Scientist: What surface does this nanobody cover on its target, a bacterial caffeoyl-CoA O-methyltransferase?

The target sequence is MSIFLVAARNILEIGTLGGYSTIWLARALPSGGRIVTLEASEKHAEIARSNIERANLNDRIEIRVGLALDSLKQIENEKYEPFYFIFIDADKQNNPAYFEWALKLSRPGTVIIGDNVVREGEVIDNTSNDPRVQGIRRFYELIAAEPRVSATALQTVGSKGYDGFVMAVVKE

The starting binder is QLQLVESGGGLVQAGGSMRLSCAASGSYDTVFMGWHRQAPGKQRELVAAILFGKLYYDDSVKGRFTISRDNTKNTVYLQMNSLKVEDTAVYYCARLTLVEGPRWYWGQGTQVTVSS

Folding the sequences together gives this model.
């Protein structure tokens, strides 16, 4: 059996915005593969639908509109197959919760990527009260302490904010 | 099967420049392309990456290193300027594909030695 055929393989994206990363992921899908992307804003979802249509990727991308934590519960209840790739790029204050959900919806070998950009003009340090910065810090702490994953790449950008990503691979 | 071949390493004086190349044989779309390095006795660390077309750099190389790609040649480059002795390492390129599920491909590495 050729390993190039991955029927009904699912990628999960938390945070669609305009669909840029969504389109990138859809283009990397195998034949018959699908991506499920979660977006809280109906306005952003409409923009993403327009961009996806222009890219001719409607048949590969499912947008779910609503609060991401609610959508994740619905996905669990629908008994979806575990996702083999999960991209977290939404409200940063909730990154810890999204990581716990990603683990729950994953299988051994699943790649989880978090895009941790906070592009404010402010200096962000260890005393920051910004919930987004706190969410990113807690996210890194959870990943570092999680025995079920191996972090294969870790990037944090220092003096003026957070600009990077983290990558975790589910073990076993 | 995707195979990655690095080239362009060698010996260079501190302050000099060098460009590494990573040619891929095979036709898989990739979501991640990156350069890692490993100095003797140290862990392998990511120094530059392309993820969804966005460029990322470790703080220690930001402003000195530039990652780029040529899709027509299926090749990823690392331009290294203002080299320091601390940049001495074996440099590995890596790619992540999703076609057959998540799969990592690594080059064999190319030595970069920066002399004072």

Colleague: It covers a largely hydrophobic face of the target's strands, including F85, F87, V111 and F165, with acidic D115 nearby and a helix carrying S21, W24 and L25. All structures and outcomes here are computed, and none is confirmed by experiment. Each candidate is compared with the baseline, the best design so far.

Scientist: What do the binder mutations Y57->L in CDR2 and P102->V in CDR3 do?

Colleague: Predicted affinity hardly moves, so the baseline stays. Valine rests against target Y84 and V111 as proline does. Leucine only grazes target L154 and T156, where tyrosine has no lasting contact.

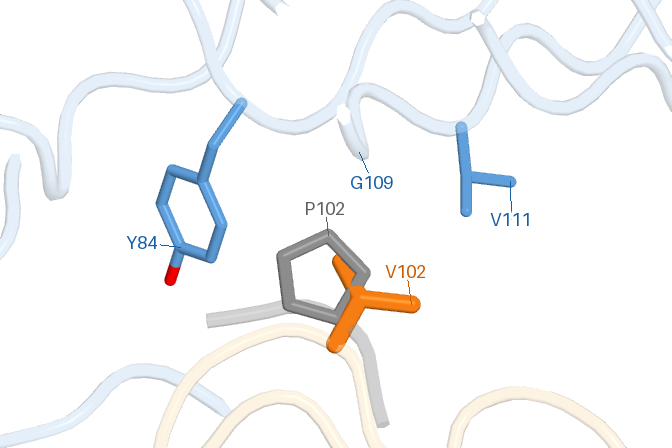
P102->V is shown with target Y84, G109 and V111, the old side chain in gray, the new in orange and the target residues in blue. The close-ups each come from a single predicted structure, whose polar contacts are dashed; the text follows the consensus of the predictions, so the two can differ.

Scientist: And Y56->Q in CDR2 with P102->V?

Colleague: Predicted affinity is again about level, and neither is kept. Glutamine preserves tyrosine's packing against target G164 and F165, though binder L98 loses its backbone hydrogen bond to target Y84.

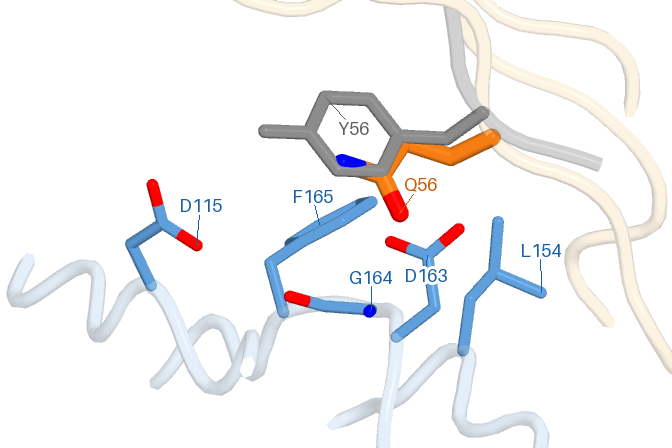
Y56->Q is shown with target D115, G164 and F165.

Scientist: What about T30->P in CDR1 with F52->L in CDR2?

Colleague: Predicted affinity rises, and both enter the baseline. Leucine keeps target W24, L25 and F87 while trading F85 for S21; proline, like threonine, only brushes the helix. Binder K54 gains a salt bridge to target D89, binder M33 meets target W24, and binder D59 hydrogen-bonds to the backbone of target S159. A smaller residue 52 may seat the loop better, but proline could contribute too.

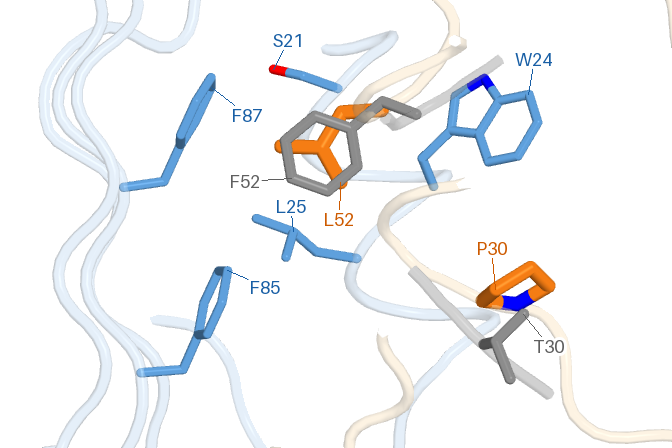
F52->L and T30->P are shown with target S21, W24, L25, F85 and F87.

Scientist: How does Y56->I fare with E100->K in CDR3?

Colleague: Predicted affinity falls. In this baseline, binder Y56 hydrogen-bonds to target D115 and lies against V117, G164 and F165. Isoleucine has no hydroxyl and meets only target D163. Neither residue at binder position 100 holds a contact, so position 56 is the likelier cause.

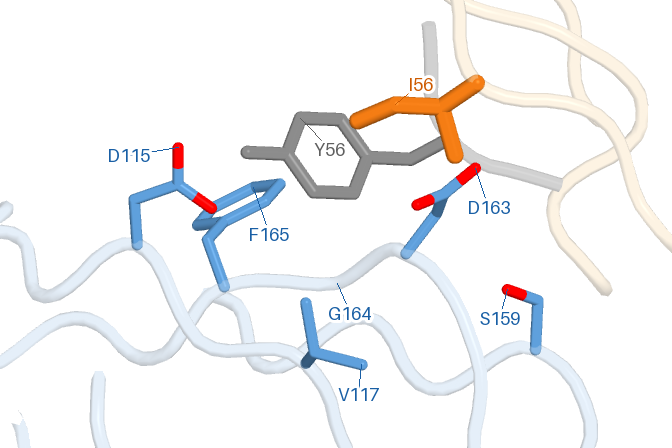
Y56->I is shown with target D115, V117, D163 and F165.

Scientist: Suppose the mutations are L52->K and Y56->K?

Colleague: Predicted affinity falls here too. Binder K52 adds a salt bridge to target E13, and binder K56 forms bridges to target D115 and D163 while losing much of tyrosine's packing. These pairings may not repay the cost of stripping water from charges among hydrophobic neighbors.

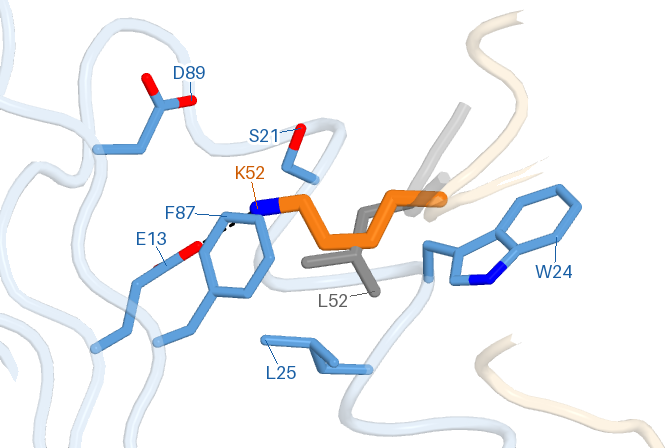
L52->K is shown with target E13, S21, W24 and F87.

Scientist: What happens with L52->E and E100->W?

Colleague: There is a large fall in predicted affinity. No reliable binding arrangement emerges, so the new contacts are unknown. A carboxylate plausibly suits leucine's place against target W24, L25 and F87 poorly, though the tryptophan's part cannot be separated.

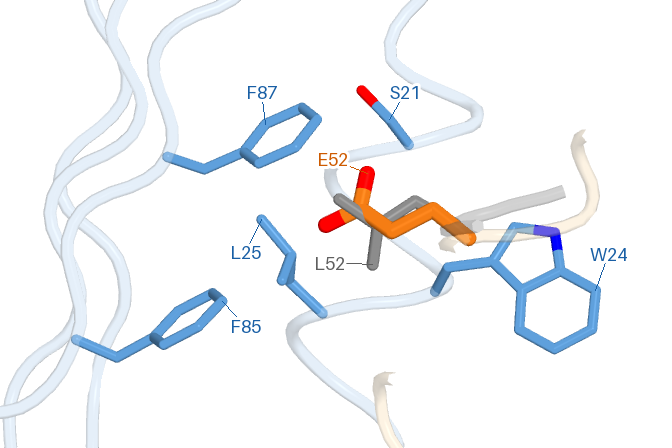
L52->E is shown with target W24, L25 and F87.

Scientist: And L51->D in CDR2 with L98->D in CDR3?

Colleague: Predicted affinity falls sharply, and the binder cannot be placed with confidence. In the baseline, binder L51 lies against target I113 and F165, and binder L98 against target F85. Aspartate is shorter and charged, probably a poor partner for either nonpolar patch.

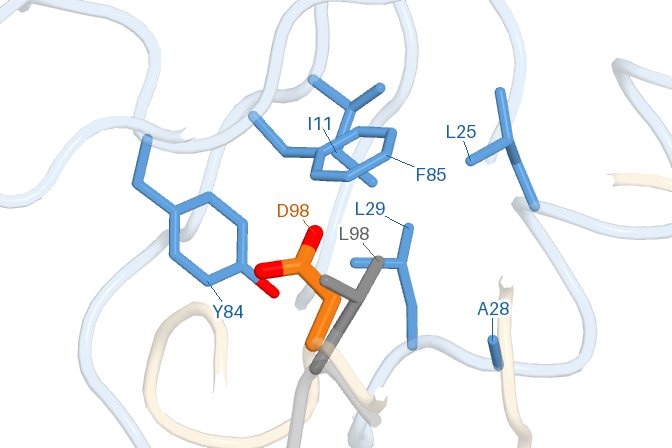
L98->D, laid onto the earlier design's pose, is shown with target I11, Y84 and F85.

Scientist: What do L52->F and Y56->F give?

Colleague: A steep fall in predicted affinity. Binder residue 52 returns to target F85 and leaves S21. Without its hydroxyl, binder residue 56 keeps target G164 and F165 but loses D115 and V117. Both the added bulk and the missing hydrogen bond could matter.

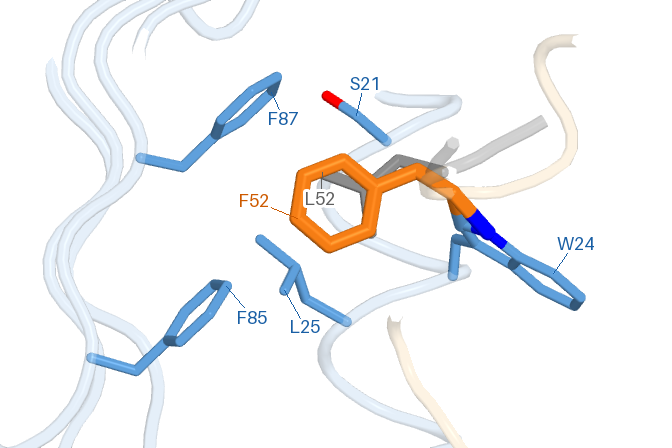
L52->F is shown with target S21, W24, F85 and F87.

Scientist: How about D58->Y in CDR2 with L98->D?

Colleague: Predicted affinity falls a long way, leaving no trustworthy pose. Binder D58 has no stable contact to lose, whereas binder L98 covers target F85. Both candidates carrying L98->D fare badly, which casts suspicion on it without isolating it.

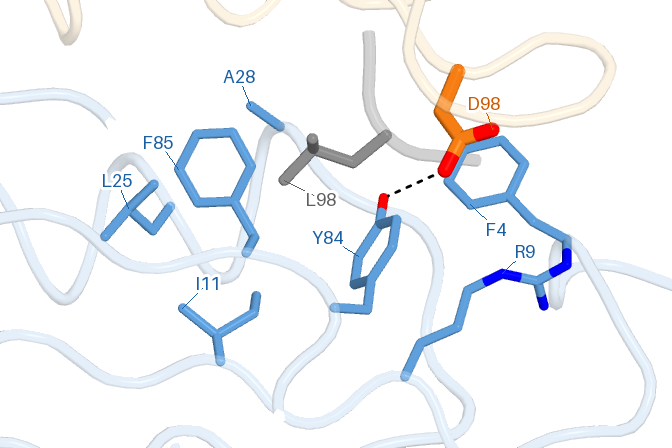
L98->D is shown with target R9, I11, Y84 and F85.

Scientist: What of Y56->F with L96->Y in CDR3?

Colleague: Predicted affinity falls heavily. Tyrosine at binder position 96 sits against target F85 and V111, where leucine only skims the surface. However, binder residue 56 loses its hydrogen bond to target D115, and binder L52 leaves target S21. The extra packing apparently does not compensate.

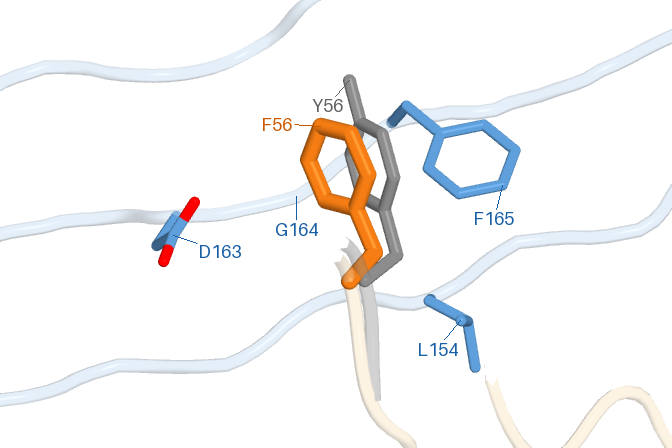
Y56->F is shown with target L154, G164 and F165, the old binder laid onto the new pose.

Scientist: And K54->H with Y56->F, both in CDR2?

Colleague: Predicted affinity falls. Lysine's salt bridges to target D89 and D115 give way to a faint touch from the shorter, mostly neutral histidine. Phenylalanine also lacks the hydrogen bond to target D115, so that acid loses two polar partners, a likely cost.

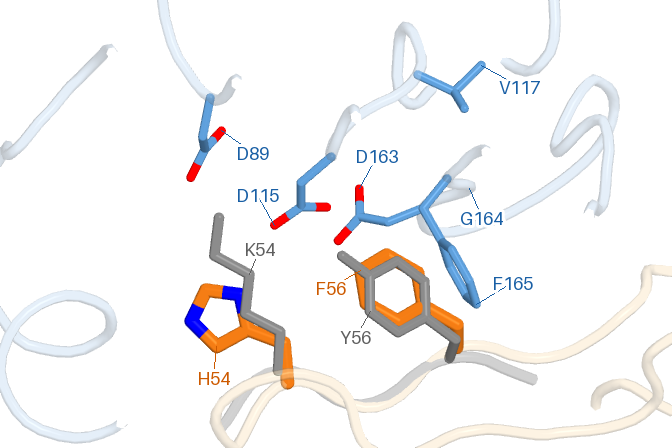
Y56->F and K54->H are shown with target D89, D115 and F165.

Scientist: What comes of D29->P in CDR1 and V99->P in CDR3?

Colleague: Predicted affinity is essentially unchanged, as is the baseline. Both original residues make only glancing contacts. Binder P29 settles against target R27 and A28, and the backbone of binder P99 hydrogen-bonds to target R9. Binder K54 loses its bridge to target D89, perhaps offsetting those gains.

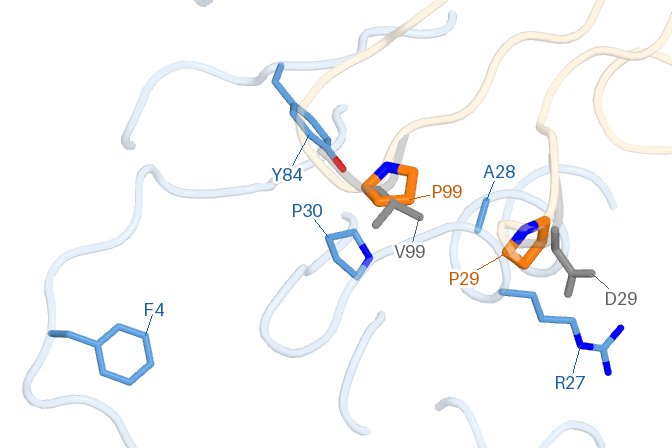
V99->P and D29->P are shown with target R27, A28 and P30.

Scientist: How do Y28->F in CDR1 and K54->Y turn out?

Colleague: Predicted affinity falls greatly, with no dependable pose to inspect. Binder Y28 has no persistent contact, while binder K54 pairs with target D89 and D115. Removing the positive charge beside those acids is the more plausible explanation.

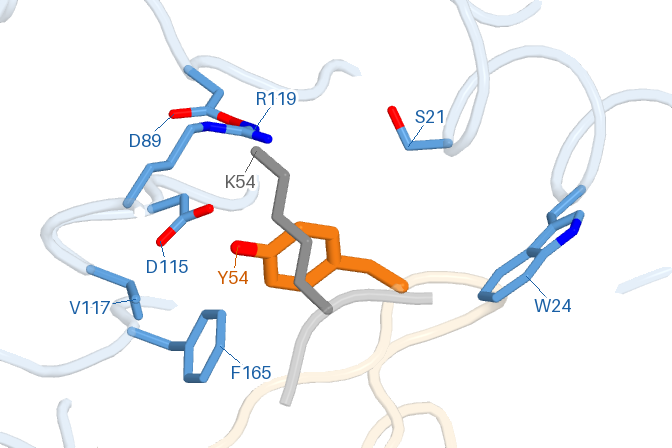
K54->Y is shown with target D89, D115 and R119.

Scientist: What about L52->V with P102->A?

Colleague: Predicted affinity rises, making this candidate the baseline. Valine retains leucine's contacts with target S21, W24, L25 and F87. Alanine keeps target V111 but releases Y84, and binder L96 now nestles against target F85 and V111. Smaller side chains may allow a closer fit, though neither mutation can take sole credit.

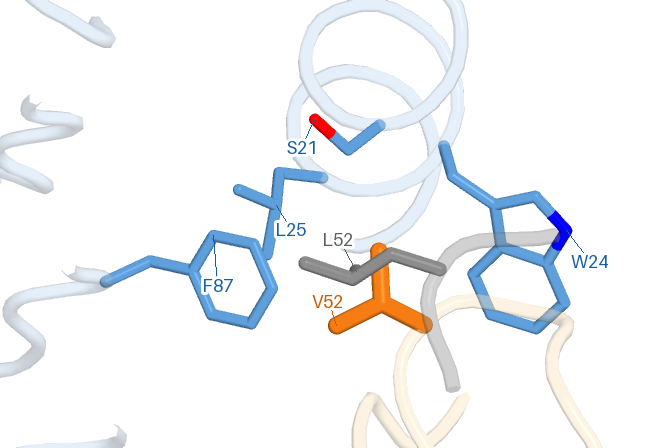
L52->V is shown with target S21, W24, L25 and F87.

Scientist: And A49->V in CDR2 with L96->V?

Colleague: With those, predicted affinity falls. Binder residue 49 touches target F165 either way, but binder V96 loses leucine's contacts with target F85 and V111. Valine is probably too short to reach them.

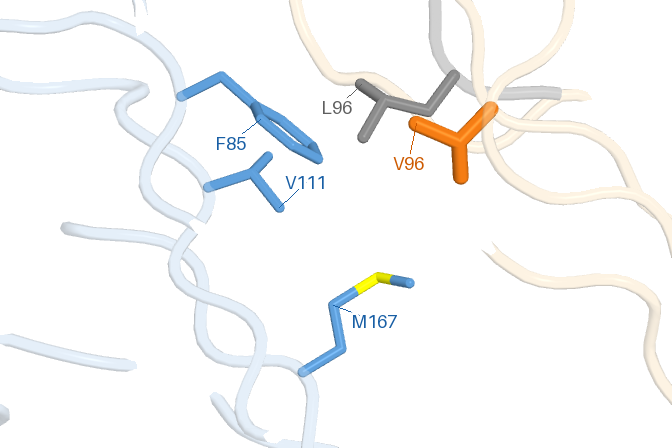
L96->V is shown with target F85, V111 and M167.

Scientist: What do D29->N and Y56->A do?

Colleague: Predicted affinity rises, and both are carried forward. Asparagine hydrogen-bonds to the backbone of target R27, which aspartate only brushes. Alanine gives up the bond to target D115, and in a shifted pose it meets target L154, T156 and F165. Binder Y57 now pairs backbone to backbone with target Q155, which also hydrogen-bonds to binder K62, although binder F32 and L46 leave target F165. Tyrosine's hydroxyl thus seems useful only in the earlier pose, and a much smaller residue may permit a different fit.

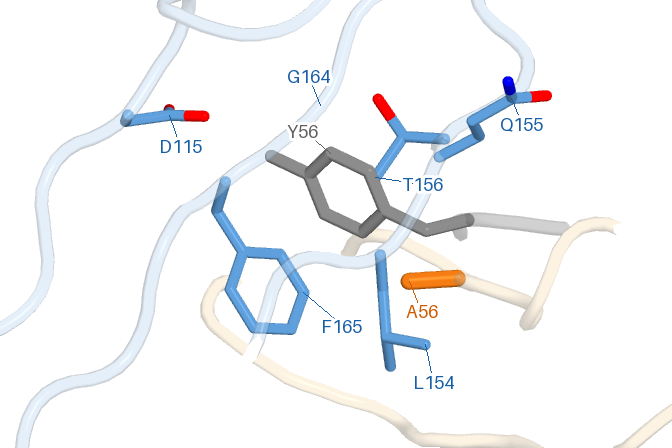
Y56->A is shown with target D115, L154, Q155, T156 and F165.

Scientist: How about V31->S in CDR1 with V52->I?

Colleague: Predicted affinity falls. Serine keeps target F85 but loses valine's contact with target A28. Isoleucine adds target W24 and F165 to S21 and F87, so touching more residues is no guarantee. Lost nonpolar packing at binder position 31 or extra bulk at 52 could be responsible.

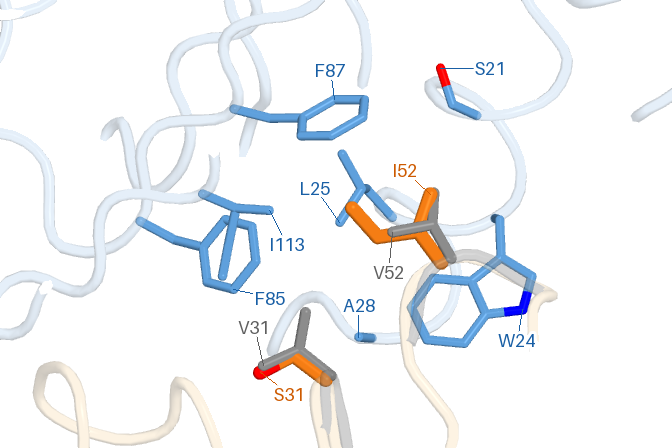
V52->I and V31->S are shown with target S21, W24, A28, F85 and F87.

Scientist: Which candidate is best overall?

Colleague: The one carrying D29->N, T30->P, F52->V, Y56->A and P102->A relative to the start. Its predicted affinity is far higher, and its interface is modelled with confidence.

Its sequence is QLQLVESGGGLVQAGGSMRLSCAASGSYNPVFMGWHRQAPGKQRELVAAILVGKLAYDDSVKGRFTISRDNTKNTVYLQMNSLKVEDTAVYYCARLTLVEGARWYWGQGTQVTVSS

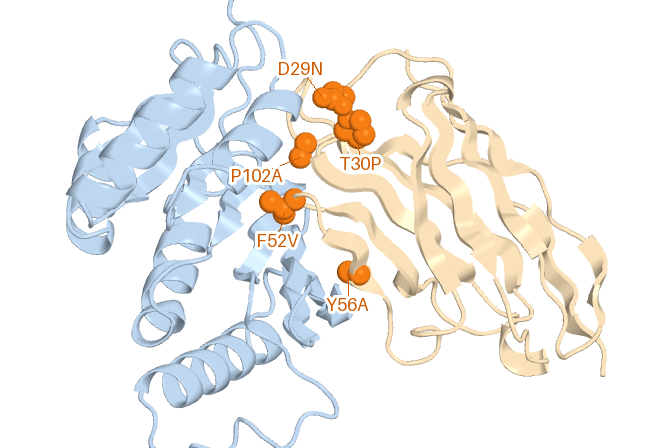
The whole final complex is shown with the target pale blue, the binder pale orange and side chains that differ from the start as orange spheres.

Scientist: So what does this target want from a binder?

Colleague: The predictions favor hydrophobic coverage of the strands, supported by a few polar links. Binder L51 covers target I113 and F165, binder V31, L96 and L98 gather around target F85, and binder F32 and W104 meet target M167. The favored design has a compact valine at 52, a lysine at 54 facing target D115, and alanine at 102. Position 56 depends on the pose: tyrosine can bond to target D115, but the best candidate has alanine, with binder Y57 and K62 holding target Q155 and binder N29 reaching the helix.

The predictions disfavor charge at binder positions 51, 52 and 98, extra bulk at 52, loss of the positive charge at 54, phenylalanine at 56, and valine or tyrosine in place of leucine at 96. Because the mutations come in pairs, each of these preferences remains an inference.